Antibody substitutions against a Chlamydiota DUF971 protein

The target is the DUF971 domain-containing protein from Chlamydiota bacterium: MKEILLEMRQIGATTIELTYSDGVIKKLHLETVQKNCGCTRCKGGQAVAHPGVSVSKVSTVGRFGLKFYFLKGCQQGIYGHKQLRDIPCDF

The starting design is an antibody Fv: VH: EVQLVESGGDLVKPGGSLKLSCAASGFTFSWAALSWVRQTPDKRLEWVATIRFDGRGKYYPDTVKGRFTISRDNAKNTLYLQMSSLKSEDTAMYYCTRRAYDRDGTVLGLGYWGQGTSVTVSS VL: NIMMTQSPSSLAVSAGEKVTMNCKSSQSLFSSLQNKNLLAWYQQKPGQSPKLLIYWASNRYSGVPDRFTGSGSGTDFTLTISSVQTEDLAVYYCHQVLNLVILTFGGGTKLEIK

The two are predicted to dock like this:
Amino acid sequence: MKEILLEMRQIGATTIELTYSDGVIKKLHLETVQKNCGCTRCKGGQAVAHPGVSVSKVSTVGRFGLKFYFLKGCQQGIYGHKQLRDIPCDF
Amino acid sequence: EVQLVESGGDLVKPGGSLKLSCAASGFTFSWAALSWVRQTPDKRLEWVATIRFDGRGKYYPDTVKGRFTISRDNAKNTLYLQMSSLKSEDTAMYYCTRRAYDRDGTVLGLGYWGQGTSVTVSS
Amino acid sequence: NIMMTQSPSSLAVSAGEKVTMNCKSSQSLFSSLQNKNLLAWYQQKPGQSPKLLIYWASNRYSGVPDRFTGSGSGTDFTLTISSVQTEDLAVYYCHQVLNLVILTFGGGTKLEIK
Repeated sequence: MKEILLEMRQIGATTIELTYSDGVIKKLHLETVQKNCGCTRCKGGQAVAHPGVSVSKVSTVGRFGLKFYFLKGCQQGIYGHKQLRDIPCDF
Repeated sequence: EVQLVESGGDLVKPGGSLKLSCAASGFTFSWAALSWVRQTPDKRLEWVATIRFDGRGKYYPDTVKGRFTISRDNAKNTLYLQMSSLKSEDTAMYYCTRRAYDRDGTVLGLGYWGQGTSVTVSS
Repeated sequence: NIMMTQSPSSLAVSAGEKVTMNCKSSQSLFSSLQNKNLLAWYQQKPGQSPKLLIYWASNRYSGVPDRFTGSGSGTDFTLTISSVQTEDLAVYYCHQVLNLVILTFGGGTKLEIK
């Protein structure tokens, strides 16, 4: 089966876990996700991640990826499922 | 505490339809994938359906594909199973179930099961 | 699909006896990513829902007595009850945790106490 994002878990205020159909679990600080923002402004070399940043909401954007509503910093990025899966785990 | 409560099981005739519900609480429902598993009278456990956290992915074995539809209402924290064209082979106890994880975030197995709801398909 | 086969289908023993039941999978359940054999065992007592008993082939879930021992790796797994108690009357199922979408279970082993 192709790897698909099945579910998510938030661990405390600042960590998210992403579970894929093949059993891969990505364990990421939300700061690390924010560092990987691909929006035009952040890709221009000025991606700024806030230590200890949290989210109010995470939503799907069609079948392409997730949008993270960070409490601080850039909220413009849409994070592709492959992009998120390729980020090295923080722990 | 995580709770899953199934309802809607009934006695129905072959060819009939039925909609099961699973009311969920104690976790962030809209982030969790869920499954229906049924137990036939001979005590075998059979997977029936899996749904992705956002409802965009729905998966079935060939035995129910085209007849059963899994769905979810994330605003109501409720999982559904719409069954149609029911056959005697669909007679079973239907469970909704969810994975458990350890403290470090690794999957353990199906740690949460409801009490089940009974479906009997008989003329 | 990952096929799961259990044996025996049923057995009956006296309280205090040791029992062993087996589970085979059609492909290896070893995950190199997690360095674990992704095999779970469930216990279902009469009139109850299944309950997670063993995870990662050999780890007892919370509250499970130490007389229950899971072992094995790859494709071959064993559940052992070292001294069966009357409350262990149940059907025991194995389940592969490698594919998280398509859930497959062994056919069950029914344990009866004489």

All structures and outcomes described here are computational predictions, not experimental measurements.

What happens when the starting design takes HC F53I, HC G105E and LC V101A? The mutant scores far below the start. (Numbering is sequential along each chain; HC and LC mark the antibody's heavy and light chains, and unmarked residues are the target's.) HC F53 lies along L5 through M8 and forms a backbone hydrogen bond with L6, whereas isoleucine loses that bond and meets only M8 and T60. LC A101 gives up most of the valine's contact with M1, L6 and S21, and HC E105 merely grazes R9. Reduced nonpolar contact is a plausible cause, though no single substitution can be blamed.

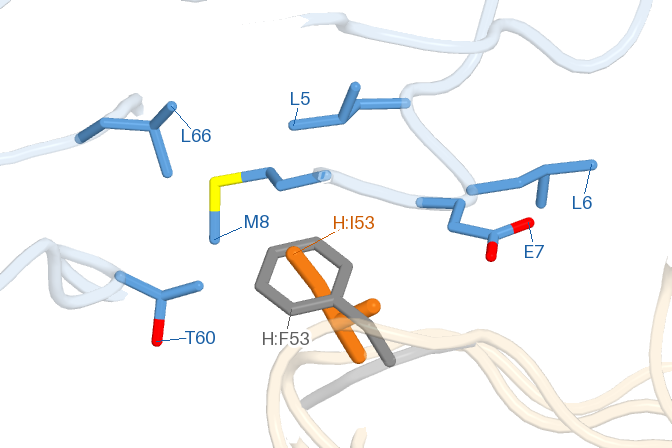
HC F53I is shown near L5, L6, E7, M8 and T60, with the old side chain gray, the new one orange and target residues blue. Each close-up shows one of several predicted models, with close polar atoms joined by dashes; a bond that most other predictions lack is treated as absent in the text.

How does the start respond to HC Y101F with HC V107G? The pair is disfavored by the calculation. HC Y101 hydrogen-bonds to E7 and T19 and rests against both, as well as R9. Phenylalanine, lacking the hydroxyl, retains only the R9 contact, while HC position 107 skims I25 before and after. The lost bonds may matter if nothing replaces them.

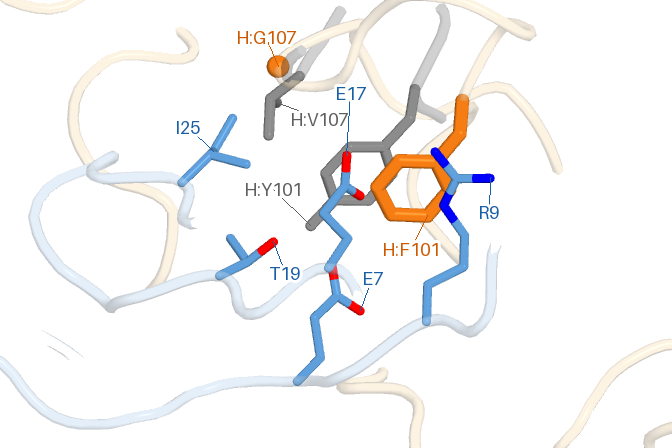
HC Y101F and HC V107G are shown with E7, R9, T19 and I25.

What about HC Y101A together with HC G105K? This mutant scores about level with the start, which stays in place. Alanine also loses the bonds to E7 and T19, and HC D104 loses its bond to K27. However, HC K105 makes a backbone hydrogen bond to R9, and HC R99 gains a salt bridge with E17 and a bond to T19, despite nearing the like-charged R9. These new links may compensate for the tyrosine.

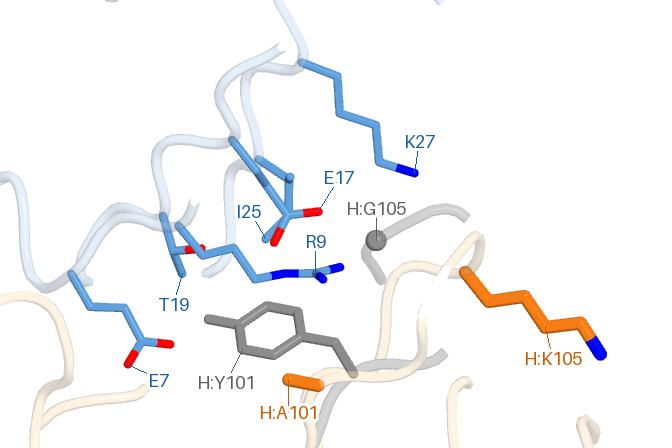
HC Y101A and HC G105K are shown with E7, R9, E17, T19 and K27.

What follows from HC R99S and HC V107A? The result is a large predicted loss against the start. Serine cannot reproduce the salt bridge from HC R99 to E7, alanine drops the faint contact with I25, and HC Y101 loses its bond to T19. A weakened polar network around E7 may contribute in this setting.

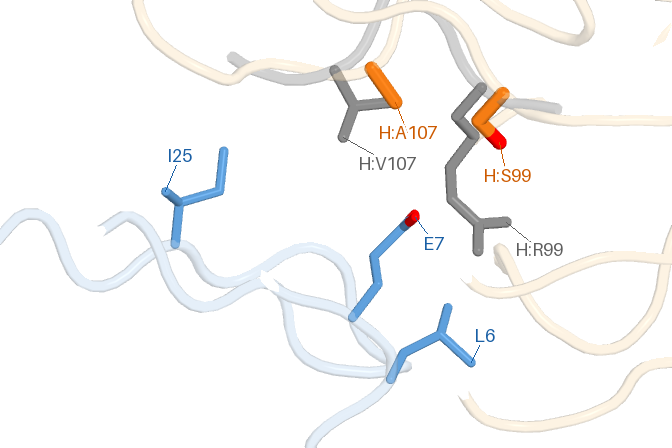
HC R99S and HC V107A are shown with L6, E7 and I25.

How do HC G105F and LC I102L fare? They score far below the start. Where glycine only brushed the target, HC F105 presses against I11, E17, K27 and F91, while LC L102 loses the isoleucine's contact with M1. A nonpolar ring may sit poorly beside the charged E17 and K27, but the contacts do not settle the cause.

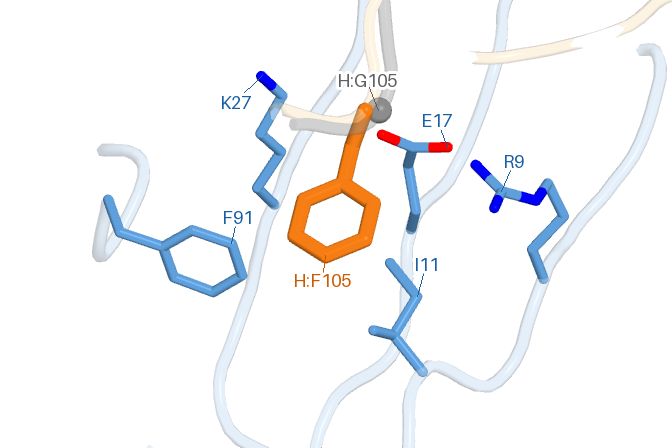
HC G105F is shown with I11, E17, K27 and F91.

What do HC W31E, HC R56K and LC N99S do together? They are strongly disfavored relative to the start, and no reliable complex is predicted. Originally, HC W31 pairs its backbone with M8 and covers M8, R9, Q10, I16 and V58; HC R56 meets G62, and LC N99 grazes S21. Charged glutamate seems a poor replacement for a ring on that partly nonpolar patch, although its effect is not isolated.

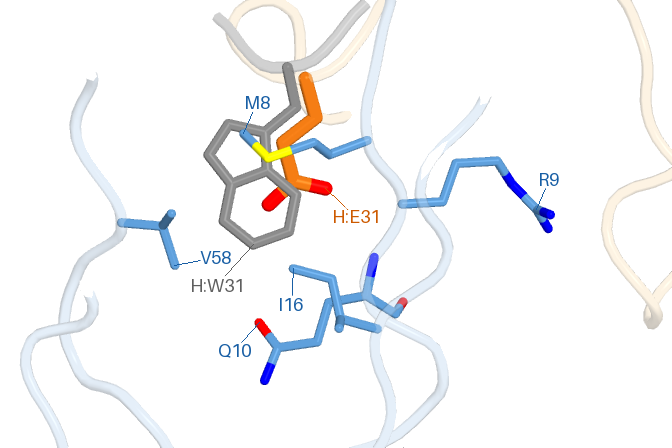
HC W31E, laid onto the earlier design's pose, is shown with M8, R9, Q10, I16 and V58.

What comes of HC F53W with HC T106S? The mutant scores above the start and becomes the best design so far, carrying both substitutions forward. Tryptophan keeps the phenylalanine's contacts along L5 through M8, including the backbone bond to L6, and also reaches S59 and L66. HC R56 shifts from G62 to T60, while HC position 106 stays at the fringe of I25 and K27. The broader ring, covering more nonpolar surface, is the likelier contributor.

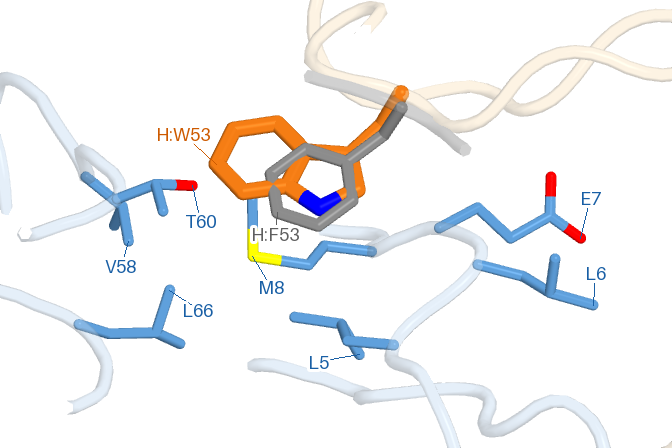
HC F53W is shown with L5, L6, E7, M8 and L66.

How does this design take HC W31Y and HC R99L? It suffers a large predicted loss, with no dependable placement on the target. The substitutions shrink the ring over M8 and V58 and remove the charge that paired with E7. Without a trustworthy model, their separate effects cannot be read.

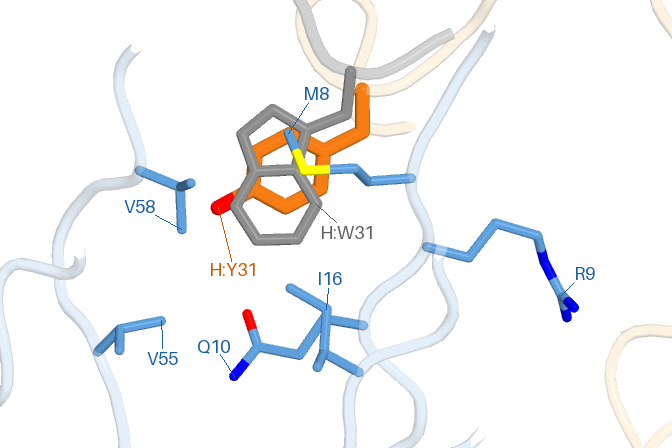
HC W31Y, laid onto the earlier design's pose, is shown with M8, R9, Q10, I16 and V58.

And if HC W31Y is paired with HC A33G instead? The calculation finds little difference from the best design so far, and neither is adopted here. Tyrosine keeps the backbone bond and side-chain contact with M8, trading the tryptophan's wider coverage for a hydrogen bond to the V58 backbone. Glycine loses the alanine's snug fit against L6 and E7 but preserves its backbone bond to E7. The retained backbone bonds may explain the tolerance.

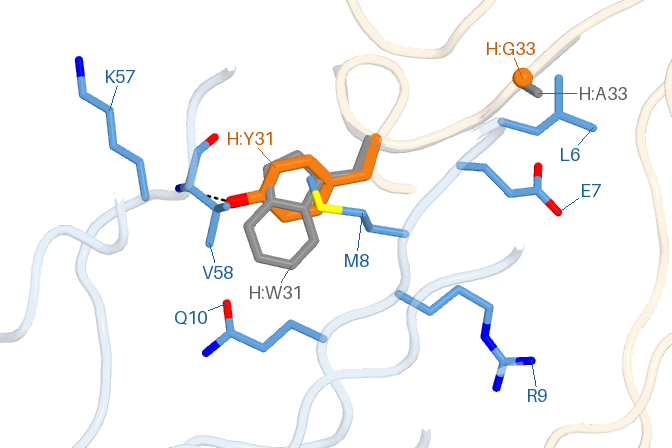
HC W31Y and HC A33G are shown with L6, E7, M8 and V58.

What is the effect of HC W31Y, HC R99L and LC L33K? This is a predicted gain, and all three enter the best design so far. HC Y31 again bonds to the M8 and V58 backbones, while HC L99 forfeits the E7 salt bridge and only skims L6 and E7. LC position 33 leaves V24 and places a positive charge near R85, which would ordinarily repel it. LC L33K alone separates this mutant from the strongly disfavored HC W31Y and HC R99L pair, so it makes the difference in this background, but its contacts do not explain why.

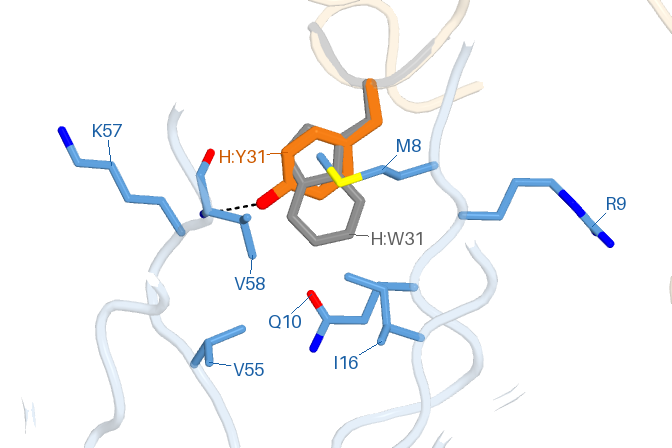
HC W31Y is shown with M8, R9, Q10 and V58.

Where do HC R56K, LC L100H and LC I102V lead? They score far below the best design so far and yield no credible complex. Beforehand, HC R56 rests on T60 and bonds to the G62 backbone, LC L100 pairs its backbone with S21, and LC I102 grazes M1. Both mutants containing HC R56K lack a reliable model, but each has other substitutions, so the lysine is only a suspect.

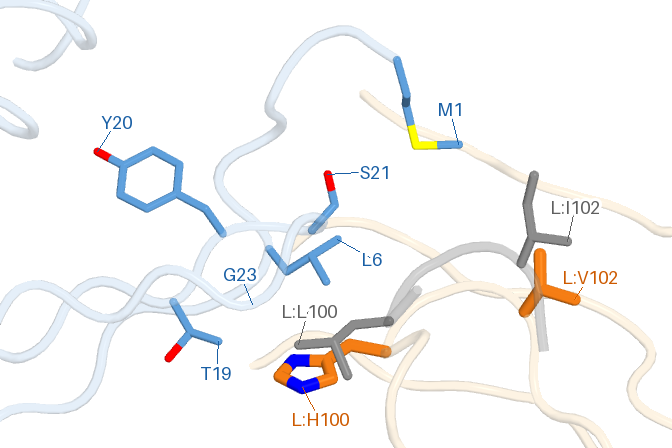
LC L100H and LC I102V are shown with M1, L6, S21 and G23.

What does the calculation make of HC Y31F with HC A32V? It disfavors them relative to the best design so far. Phenylalanine keeps the M8 backbone bond and lies against M8, Q10 and V58, but has no hydroxyl for the V58 backbone. HC V32 adds only a faint touch on M8. Although other contacts form around L5 and L6, the outcome suggests that this smaller ring benefits from a polar tip.

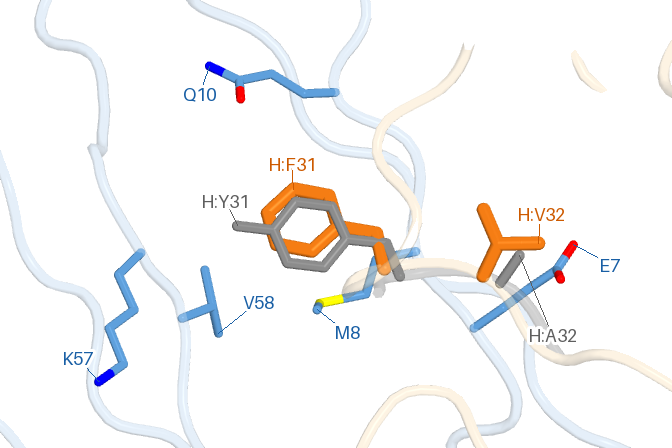
HC Y31F and HC A32V are shown with E7, M8, Q10 and V58.

How do HC W53Y and HC R56S compare with the best design so far? They bring a predicted loss. Tyrosine holds the L6 backbone bond and adds a hydrogen bond to T60, but no longer reaches S59 or L66. The short serine loses the arginine's contacts with T60 and G62. Reduced reach at either position could be responsible.

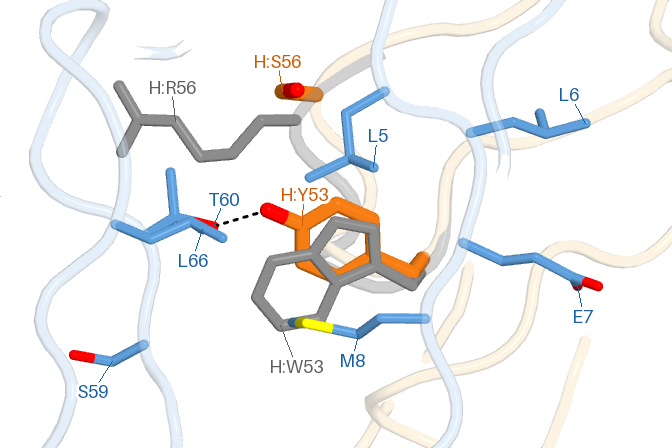
HC W53Y and HC R56S are shown with L5, L6, M8, S59, T60 and L66.

What results from HC Y101P and LC L98M? The mutant scores below the best design so far. Proline loses the tyrosine's bonds to E7 and T19 and only brushes R9, while LC position 98 remains marginal beside S21 and D22. HC D102 gains a backbone bond to R9, apparently too little compensation, and proline may also constrain the loop.

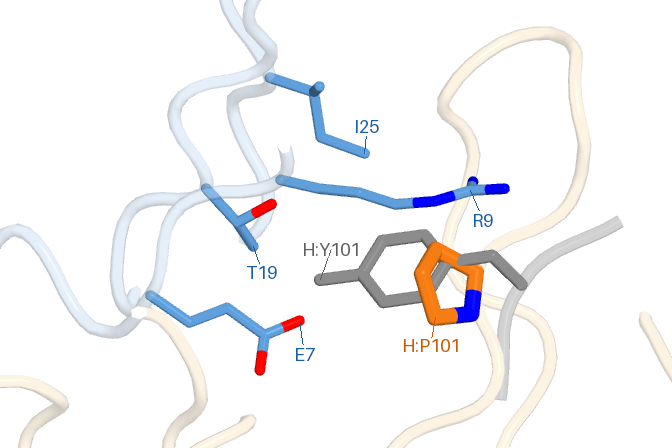
HC Y101P is shown with E7, R9, T19 and I25.

What happens with HC S30Q and HC A33G? The pair is favored over the best design so far, and both are kept. Neither serine nor glutamine at HC position 30 has a lasting target contact. HC G33 sheds the methyl group that met L6 and E7 but keeps the E7 backbone bond, and HC W53 regains contact with L6. Glycine may leave the ring room to settle, though it brought no clear gain in its earlier pairing and is not isolated here.

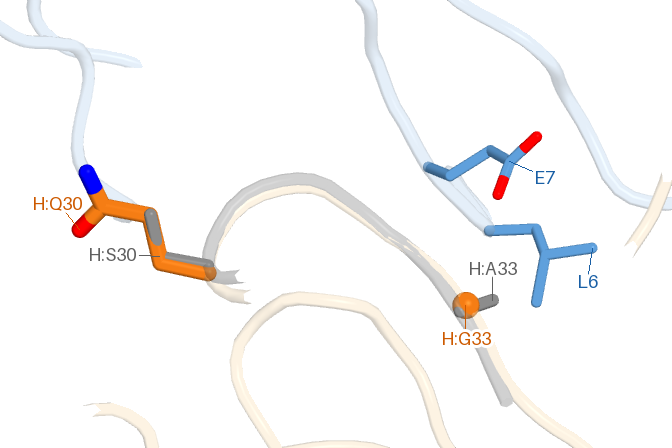
HC A33G and HC S30Q are shown with L6 and E7.

What is the outcome of HC D54L with HC V107Q? The calculation strongly disfavors it against the best design so far and cannot place the antibody reliably. HC D54 hydrogen-bonds to T60, which a leucine side chain cannot do, whereas HC V107 only grazes T19 and I25. Losing that bond is a plausible but unproven cause.

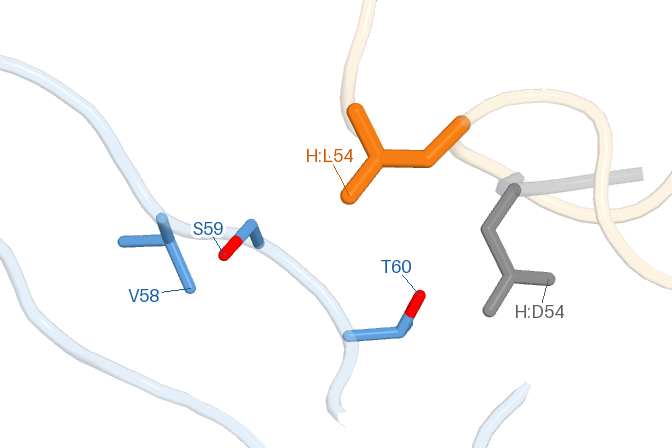
HC D54L is shown with V58, S59 and T60.

The best design overall scores far above the start and has a confidently predicted interface. It carries HC S30Q, HC W31Y, HC A33G, HC F53W, HC R99L, HC T106S and LC L33K: VH: EVQLVESGGDLVKPGGSLKLSCAASGFTFQYAGLSWVRQTPDKRLEWVATIRWDGRGKYYPDTVKGRFTISRDNAKNTLYLQMSSLKSEDTAMYYCTRLAYDRDGSVLGLGYWGQGTSVTVSS VL: NIMMTQSPSSLAVSAGEKVTMNCKSSQSLFSSKQNKNLLAWYQQKPGQSPKLLIYWASNRYSGVPDRFTGSGSGTDFTLTISSVQTEDLAVYYCHQVLNLVILTFGGGTKLEIK

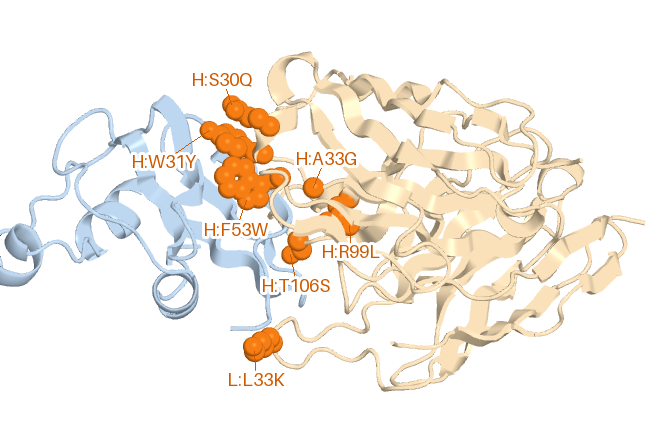
The whole final complex is shown with the target pale blue, the binder pale orange and the side chains that differ from the start as orange spheres.

What, then, does this target want from a binder? The predictions favor backbone hydrogen bonds along L6, E7 and M8, supplied by HC positions 53, 33 and 31, with LC L100 pairing with S21. They favor a broad aromatic at HC 53, with tryptophan reaching L66, tyrosine or tryptophan at HC 31, and a small residue at HC 33. The favored design also keeps polar partners for T60 and G62 in HC D54 and HC R56, and for E7 and T19 in HC Y101. The salt bridge from HC 99 is dispensable in the design carrying LC K33.

Since substitutions came in groups, the warnings are tentative. The predictions argue against isoleucine at HC 53, glutamate or phenylalanine at HC 31, a bulky ring at HC 105, and removing the polar contacts of HC 54, 56 or 101 without replacing them.